# Side-chain replacements in a minibinder against a Brevibacillus protein

The target was a CARDB domain-containing protein from Brevibacillus.

Target sequence: MSERKHRTQIVRTTGILQNNLGVALTAHLDLVNLNNDPVEVRVQVLNWGNAVTQTNPVSTLLDITQTLLGNTRMAFNATVPASFHYEVRLSVGCNNDSEGDNVLLTTYGRTAVGGGQVVGLSVLDSQFQTVTVESCF

Starting binder sequence: GAAALLETIEGFFQEMAADFRQPVRLAAAYGVNVRRPDRHVRRYERRGRRAYRRGTLTLAQFDRFQRRFYRLLQRAFRDYARRN

Here is the predicted structure of the unmutated complex.
């Protein structure tokens, strides 16, 4: 058995974003699985509060684990507090490394009126910072 | 005014319902038993419509619905995986 084999997990993060002046009502997460097979993902929106210095998030705004079918787009939304800092994370389940590379996430801040996109809170998949960990969810 | 804001929130609920019906259909086509998440979407639409008529529709209701919907859908996928 391959018990000596390290399992890795692709974790991507926006880093810290600020919902300045409450211009966004929600953080909208557009996720696509470009693999042919289903992939299990975890999406998180973490509330980092409004203090100048903060240890650990003050709360979790969204934490969903979901199977995405192959070649399927799926959207998620989290209400974000006005003027608070937040962070969006994507974790892909422990499978072959290439499966994580083929799961893309773009996030936008969205307004209440018609769900308009807030450009200052838009993070494209290529702008996420990638972290690899030795264990997975 | 208030009517315009409520119509905007209703637009979110309608968009959300469309956003969740398609994942339910796709999971069902894949072979997943979607009875519970499908019922949840239908129940939520009825409750959202009622809340809209009463002027009590909120984003907190949306957040709770979404969290429960995805929990039910993922459980259905995991049950499918155990069976297959």

All structures and outcomes described here were predicted by a model, and none came from experiment.

## The binder's first and third helices

Following Phe77Thr, in its third helix, the binder was predicted to bind far more weakly than its parent, the starting design. Phe77 had packed against target Thr67 and Leu69, whereas the variant could not be placed reliably on the target. The small, polar threonine probably could not cover the surface that the ring had buried.

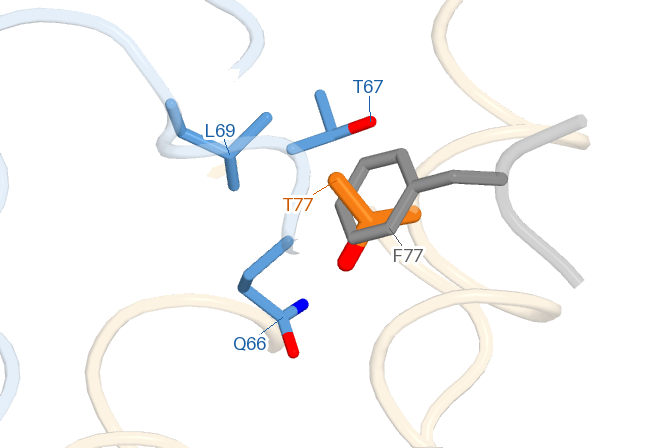
Phe77Thr beside target Gln66, Thr67 and Leu69, with the old side chain in gray, the new one in orange and target residues in blue. Only one of the repeated predictions is pictured each time, with dashes for its possible hydrogen bonds; the description keeps to bonds found in a majority of the models.

Carrying Tyr30Glu and Asp63Glu, the binder was severely impaired in predicted binding. Tyr30, in the first helix, had rested on target Pro38 and Leu69, and Asp63, in the third, had hydrogen-bonded to target Thr79. No dependable binding arrangement emerged. Either a charge against nonpolar residues or a lengthened hydrogen-bonding side chain could have been responsible.

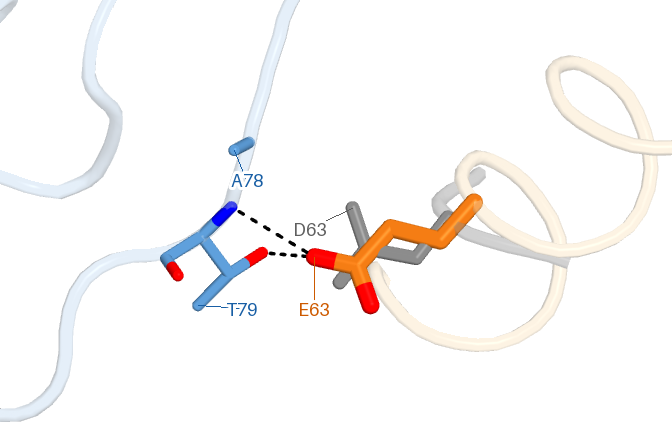
Asp63Glu near target Ala78 and Thr79.

In the presence of Glu10Arg and Ala81Phe, modelled binding appeared enhanced, and this variant became the parent. Position 10 made no lasting contact with either side chain. Phe81, near the end of the third helix, reached target Pro38 and Thr67, which alanine had not, and binder Leu5 gained packing against target Leu25. The added ring was the likelier cause, although it was not tested alone.

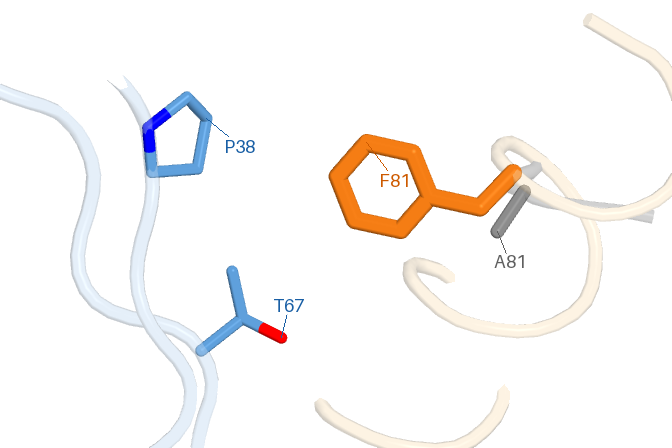
Ala81Phe with target Pro38 and Thr67.

The predicted consequence of Phe12Ser and Ala27Ile, both in the first helix, was a large loss of binding. Phe12 had lain against target Leu25, Thr26, Arg110 and Gly115, while Ala27 had only grazed target Leu69. The complex was no longer well defined. Removal of the ring was a plausible explanation, though crowding by isoleucine could not be excluded.

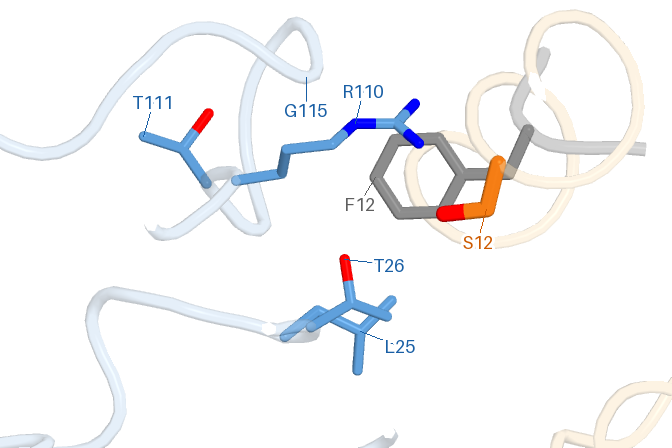
Phe12Ser among target Leu25, Thr26, Arg110, Thr111 and Gly115.

## The target strands around Met74

Following Tyr70Trp, in the third helix, the binder was expected to bind far more weakly. Both rings packed against target Ile64, Gln66, Met74 and Phe76, but only tyrosine hydrogen-bonded to the backbone of target Ala75. Binder Leu5, Pro23 and Gln66 also lost packing against target Leu25, Met74 and Ile64, respectively. The site seemed to suit tyrosine's size and hydroxyl better than a bulkier ring.

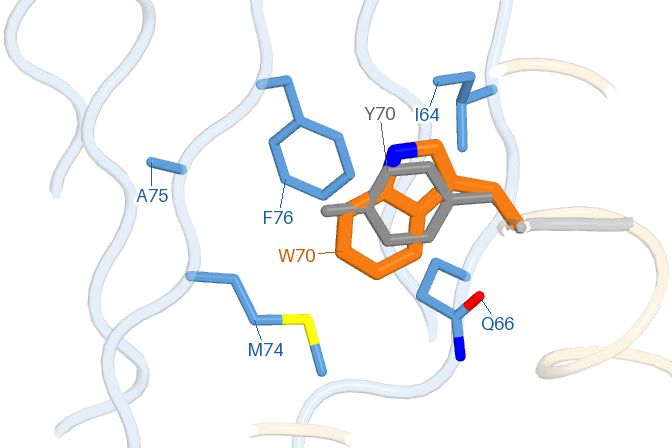
Tyr70Trp with target Ile64, Gln66, Met74, Ala75 and Phe76.

Carrying Glu15Leu and Leu73Lys, the binder was greatly impaired in computed binding. Glu15, in the first helix, had formed a salt bridge with target Arg110, and Leu73, in the third, had packed against target Gln66. The variant had no credible placement. Leucine cannot pair with arginine, and lysine put a charge at a packing position, so either replacement may have contributed.

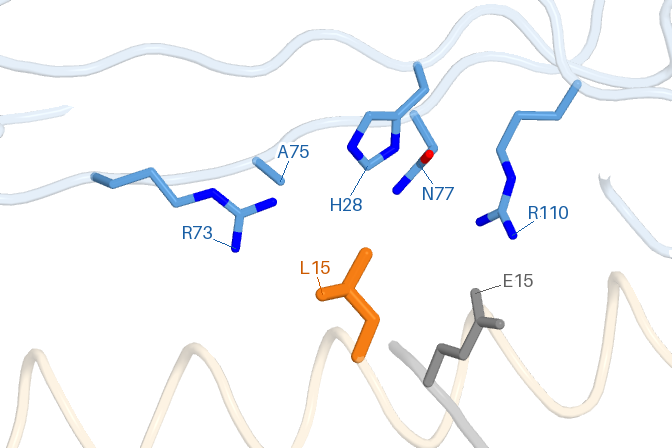
Glu15Leu, overlaid on the parent's pose, with target His28, Arg73, Ala75, Asn77 and Arg110.

In the presence of Pro23Asn, predicted binding appeared stronger, and the replacement was carried forward. Proline had packed against target Met74, which asparagine only brushed, while binder Thr8 gained contact with target Gly114. The local contacts did not explain the gain; removing a rigid proline may have let the first helix settle differently.

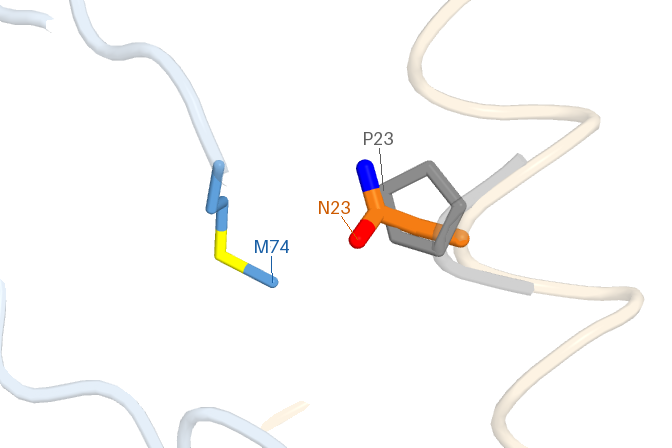
Pro23Asn beside target Met74.

For Asp19Trp, also in the first helix, the computed result was a large loss of binding. A salt bridge with target Arg73 gave way to packing on target Ala75 and a hydrogen bond to its backbone. Binder Tyr70 left target Gln66 and Met74, gaining contacts with Leu62 and the Asn77 backbone. Binder Gln66 lost target Ile64, and binder Gln74 bonded to the target's Thr65 backbone. The bulky ring apparently shifted the interface at a cost that the new contacts did not repay.

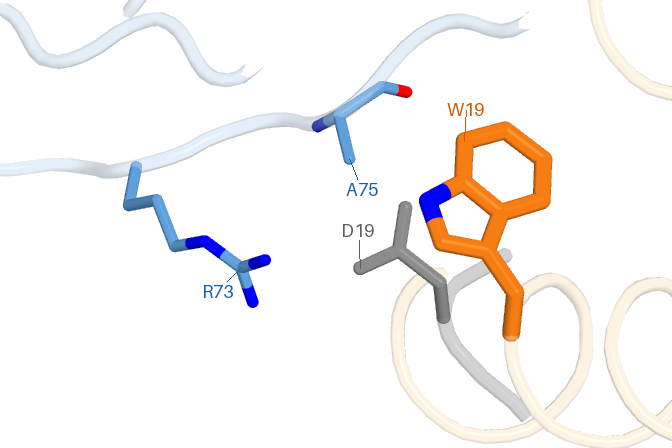
Asp19Trp with target Arg73 and Ala75.

## The target's arginines and the loops at Pro38 and Leu69

Following Glu15Asn and Asp19Glu, the binder was predicted to bind more weakly. Glu19 preserved the salt bridge with target Arg73, but neutral Asn15 lost the one with target Arg110. Binder Leu5 and Gln66 also lost packing against target Leu25 and Asn77, respectively. Together with the earlier leucine variant, this suggested that an acid was preferred at position 15.

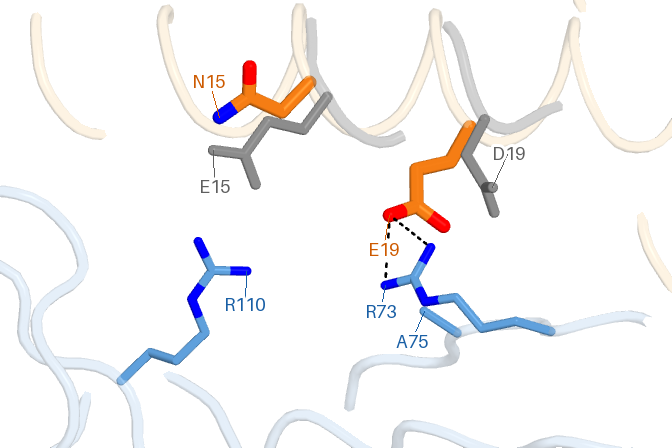
Asp19Glu and Glu15Asn near target Arg73, Ala75 and Arg110.

Carrying Tyr30Glu and Phe81Leu, the binder was impaired in modelled binding. Glu30 still met target Leu69 but no longer Pro38, and Leu81 kept neither of the ring's contacts with target Pro38 and Thr67. Aromatic rings stack well on proline, and losing both from this loop probably accounted for the decline.

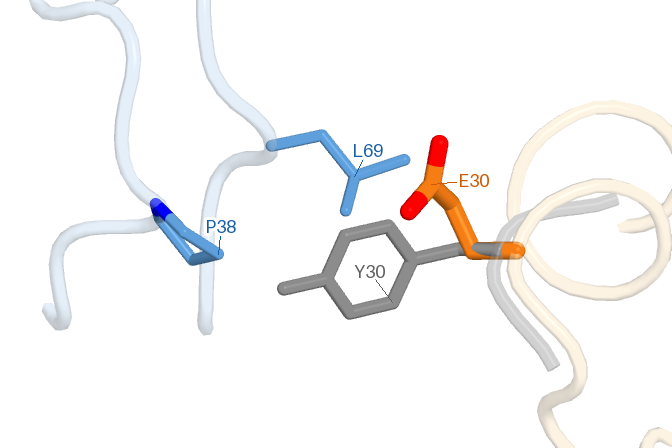
Tyr30Glu with target Pro38 and Leu69.

In the presence of Gln66Leu and Phe77Tyr, computed binding appeared greatly diminished. Tyr77 retained the packing against target Thr67 and Leu69. Leu66 still touched target Asn77, but lost the hydrogen bond to its backbone and the contact with target Ile64. Binder Arg67 engaged target Thr60 and Leu61, while binder Tyr30 left target Pro38 and binder Tyr70 left target Gln66 and Met74. The glutamine's amide may have helped to align the third helix.

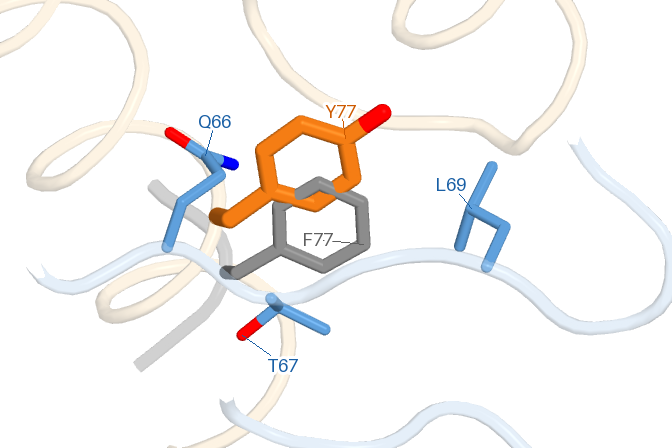
Phe77Tyr with target Gln66, Thr67 and Leu69.

Leu5Glu with Phe77Tyr brought a predicted loss of binding. Tyr77 again packed as phenylalanine had, whereas Glu5, early in the first helix, gave up the contact with target Leu25. Binder Thr8 and Gln66 also lost packing against target Gly114 and Asn77, respectively. A carboxylate was probably a poor partner for the target's leucine.

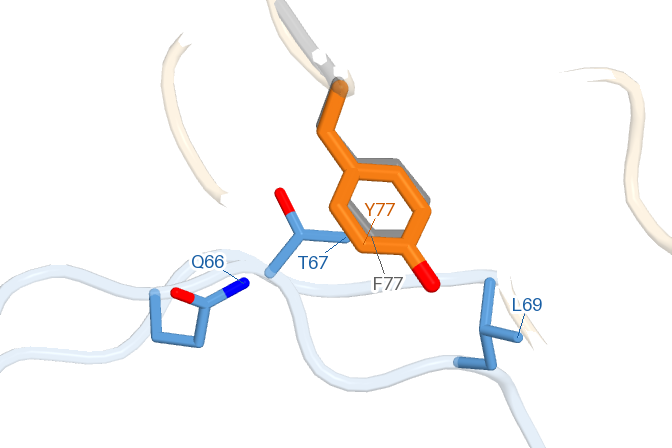
Phe77Tyr beside target Gln66, Thr67 and Leu69.

## Along the third helix

Following Phe62Leu and Arg67Gln, the binder was predicted to bind more strongly, and it became the new parent. Phe62 had packed against target Asn77, but neither Leu62 nor either residue at position 67 touched the target consistently. The contacts offered no explanation, and the two effects could not be separated.

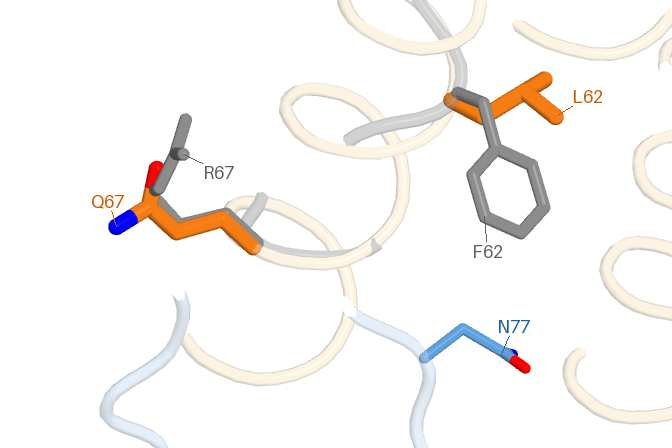
Phe62Leu and Arg67Gln near target Asn77.

Carrying Gln74Met and Phe77Glu, the binder was heavily impaired in predicted binding. Gln74 had hydrogen-bonded to target Glu40, Gln66 and Thr67, including the Thr67 backbone, and packed against target Thr65 and Gln66. No reliable complex was obtained. Methionine could not reproduce that polar network, and glutamate replaced the ring beside target Leu69 with a charge; either might have sufficed.

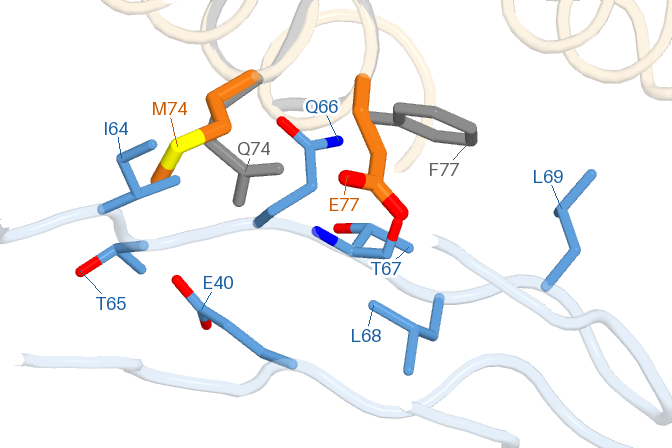
Gln74Met and Phe77Glu, overlaid on the parent's pose, with target Glu40 and the stretch from Ile64 to Leu69.

In the presence of Val41Ile and Phe77Tyr, modelled binding appeared essentially unaffected, and the parent was retained. Position 41, in the second helix, had no lasting target contact before or after, and Tyr77 kept target Thr67 and Leu69. Tyrosine thus seemed tolerated, which implicated Gln66Leu and Leu5Glu in the earlier losses.

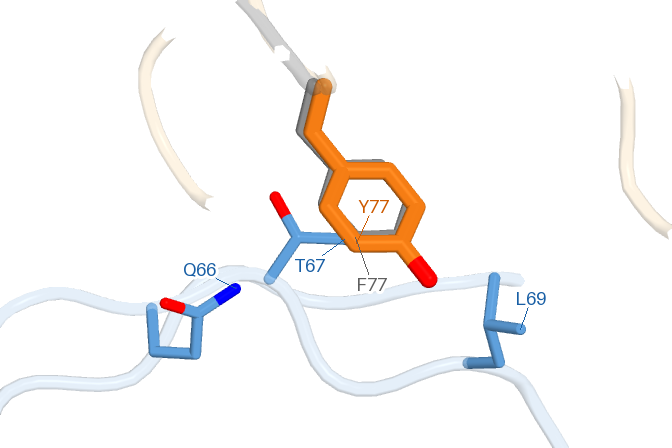
Phe77Tyr and target residues Gln66, Thr67 and Leu69.

The computed consequence of Leu26Trp and Phe77Ser was a loss of binding. In the first helix, Trp26 packed against target Thr72, where leucine had only skimmed Thr72 and Leu69. Ser77 merely grazed target Gln66 and Thr67. Binder Phe81 reached target Leu69 and binder Asp19 paired with target Arg73, but binder Tyr30 lost target Pro38. The new contacts may have partly offset the missing ring.

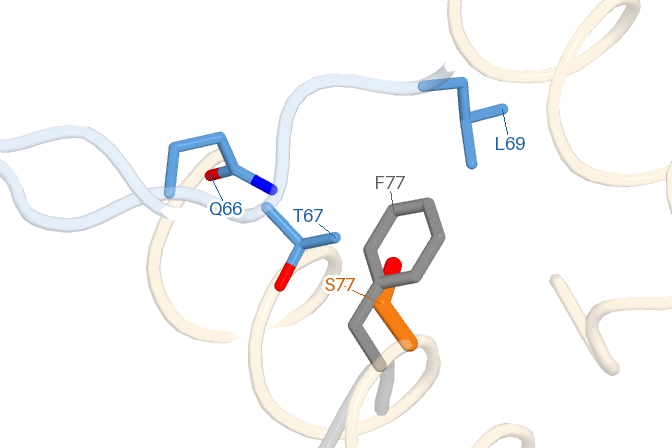
Phe77Ser with target Gln66, Thr67 and Leu69.

Following Leu62Phe and Phe81Ala, which restored two starting residues, the binder was expected to bind more weakly. Position 62 made no persistent contact in either form, while Ala81 fell short of target Pro38 and Thr67. This was consistent with a useful ring at position 81, although the reversal at 62 may also have mattered.

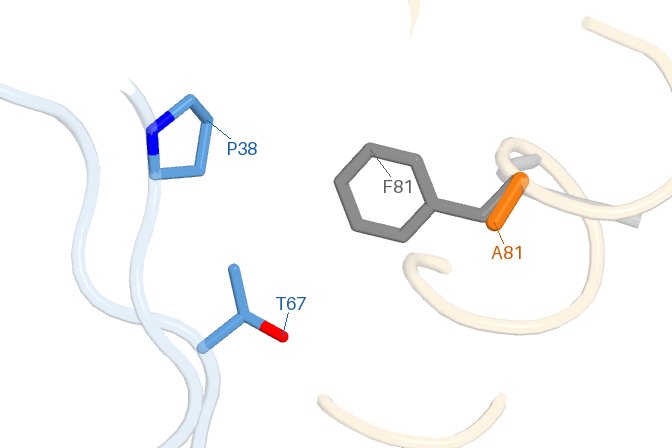
Phe81Ala with target Pro38 and Thr67.

## Positions facing target Met74 and Arg110

Carrying Asn23Phe and Tyr70Glu, the binder was impaired in predicted binding. Phe23 packed against target Thr72 and Met74, more extensively than asparagine had. Glu70 kept only target Ile64, losing Gln66, Met74, Phe76 and the bond to the Ala75 backbone. A charge probably suited this largely nonpolar patch poorly.

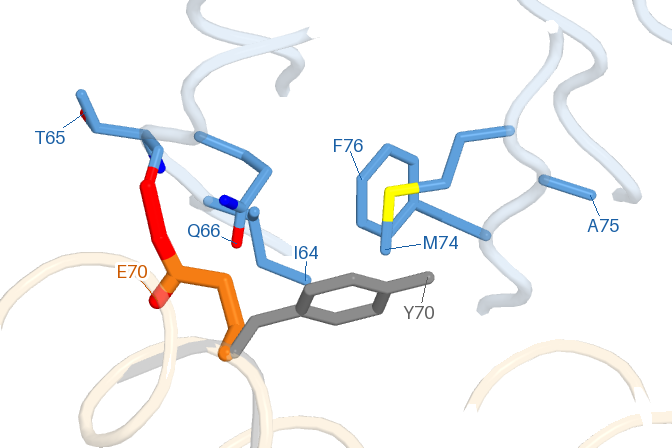
Tyr70Glu with target Ile64, Thr65, Gln66, Met74, Ala75 and Phe76.

In the presence of Phe12Asn and Tyr70Asp, computed binding appeared sharply diminished. Phe12 had covered target Thr26, Arg110 and Gly115, and Tyr70 the patch around target Met74 and Phe76. With short polar side chains at both sites, the binder's position became uncertain, presumably because too little packing remained.

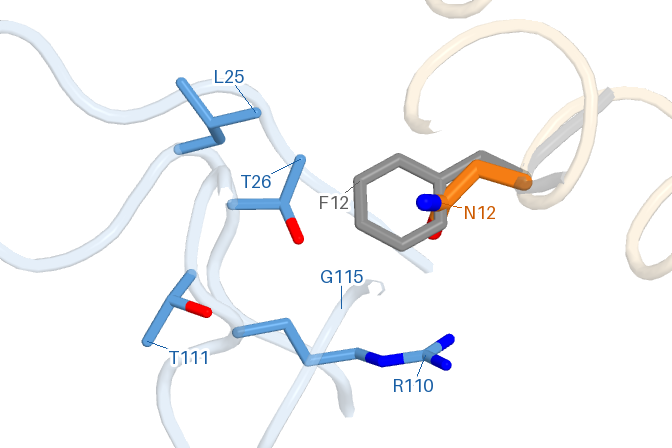
Phe12Asn, overlaid on the parent's pose, with target Leu25, Thr26, Arg110, Thr111 and Gly115.

## The interface as a whole

The best design carried Glu10Arg, Pro23Asn, Phe62Leu, Arg67Gln and Ala81Phe. It was predicted to bind far better than the starting design, and its interface was modelled with confidence.

Final binder sequence: GAAALLETIRGFFQEMAADFRQNVRLAAAYGVNVRRPDRHVRRYERRGRRAYRRGTLTLAQLDRFQQRFYRLLQRAFRDYFRRN

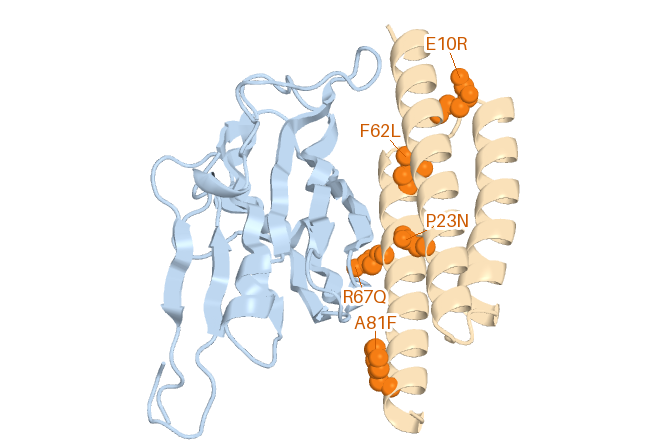
The final complex, with the target in pale blue, the binder in pale orange and side chains that differ from the start as orange spheres.

The predictions favored aromatic side chains at several binder positions. The clearest cases were tyrosine at 70, against the target's Ile64, Met74 and Phe76 and bonded to its Ala75 backbone, and phenylalanine or tyrosine at 77, against target Thr67 and Leu69. Paired replacements also supported Tyr30 and Phe81 around target Pro38, Phe12 near target Thr26 and Gly115, and nonpolar Leu5 against target Leu25.

Among polar positions, the predictions favored acids at binder 15 and 19, opposite target Arg110 and Arg73, and glutamines at 66 and 74, whose amides bonded to the target's strands, though only position 19 was varied alone. Asparagine was preferred to proline at 23. The bonds from binder Asp63 to target Thr79 and from binder Arg78 to target Glu40 persisted, but their individual value was untested. The changes to avoid, on these predictions, were small or charged residues in place of the interface rings, nonpolar residues in place of the polar partners, and tryptophan at 19 or 70.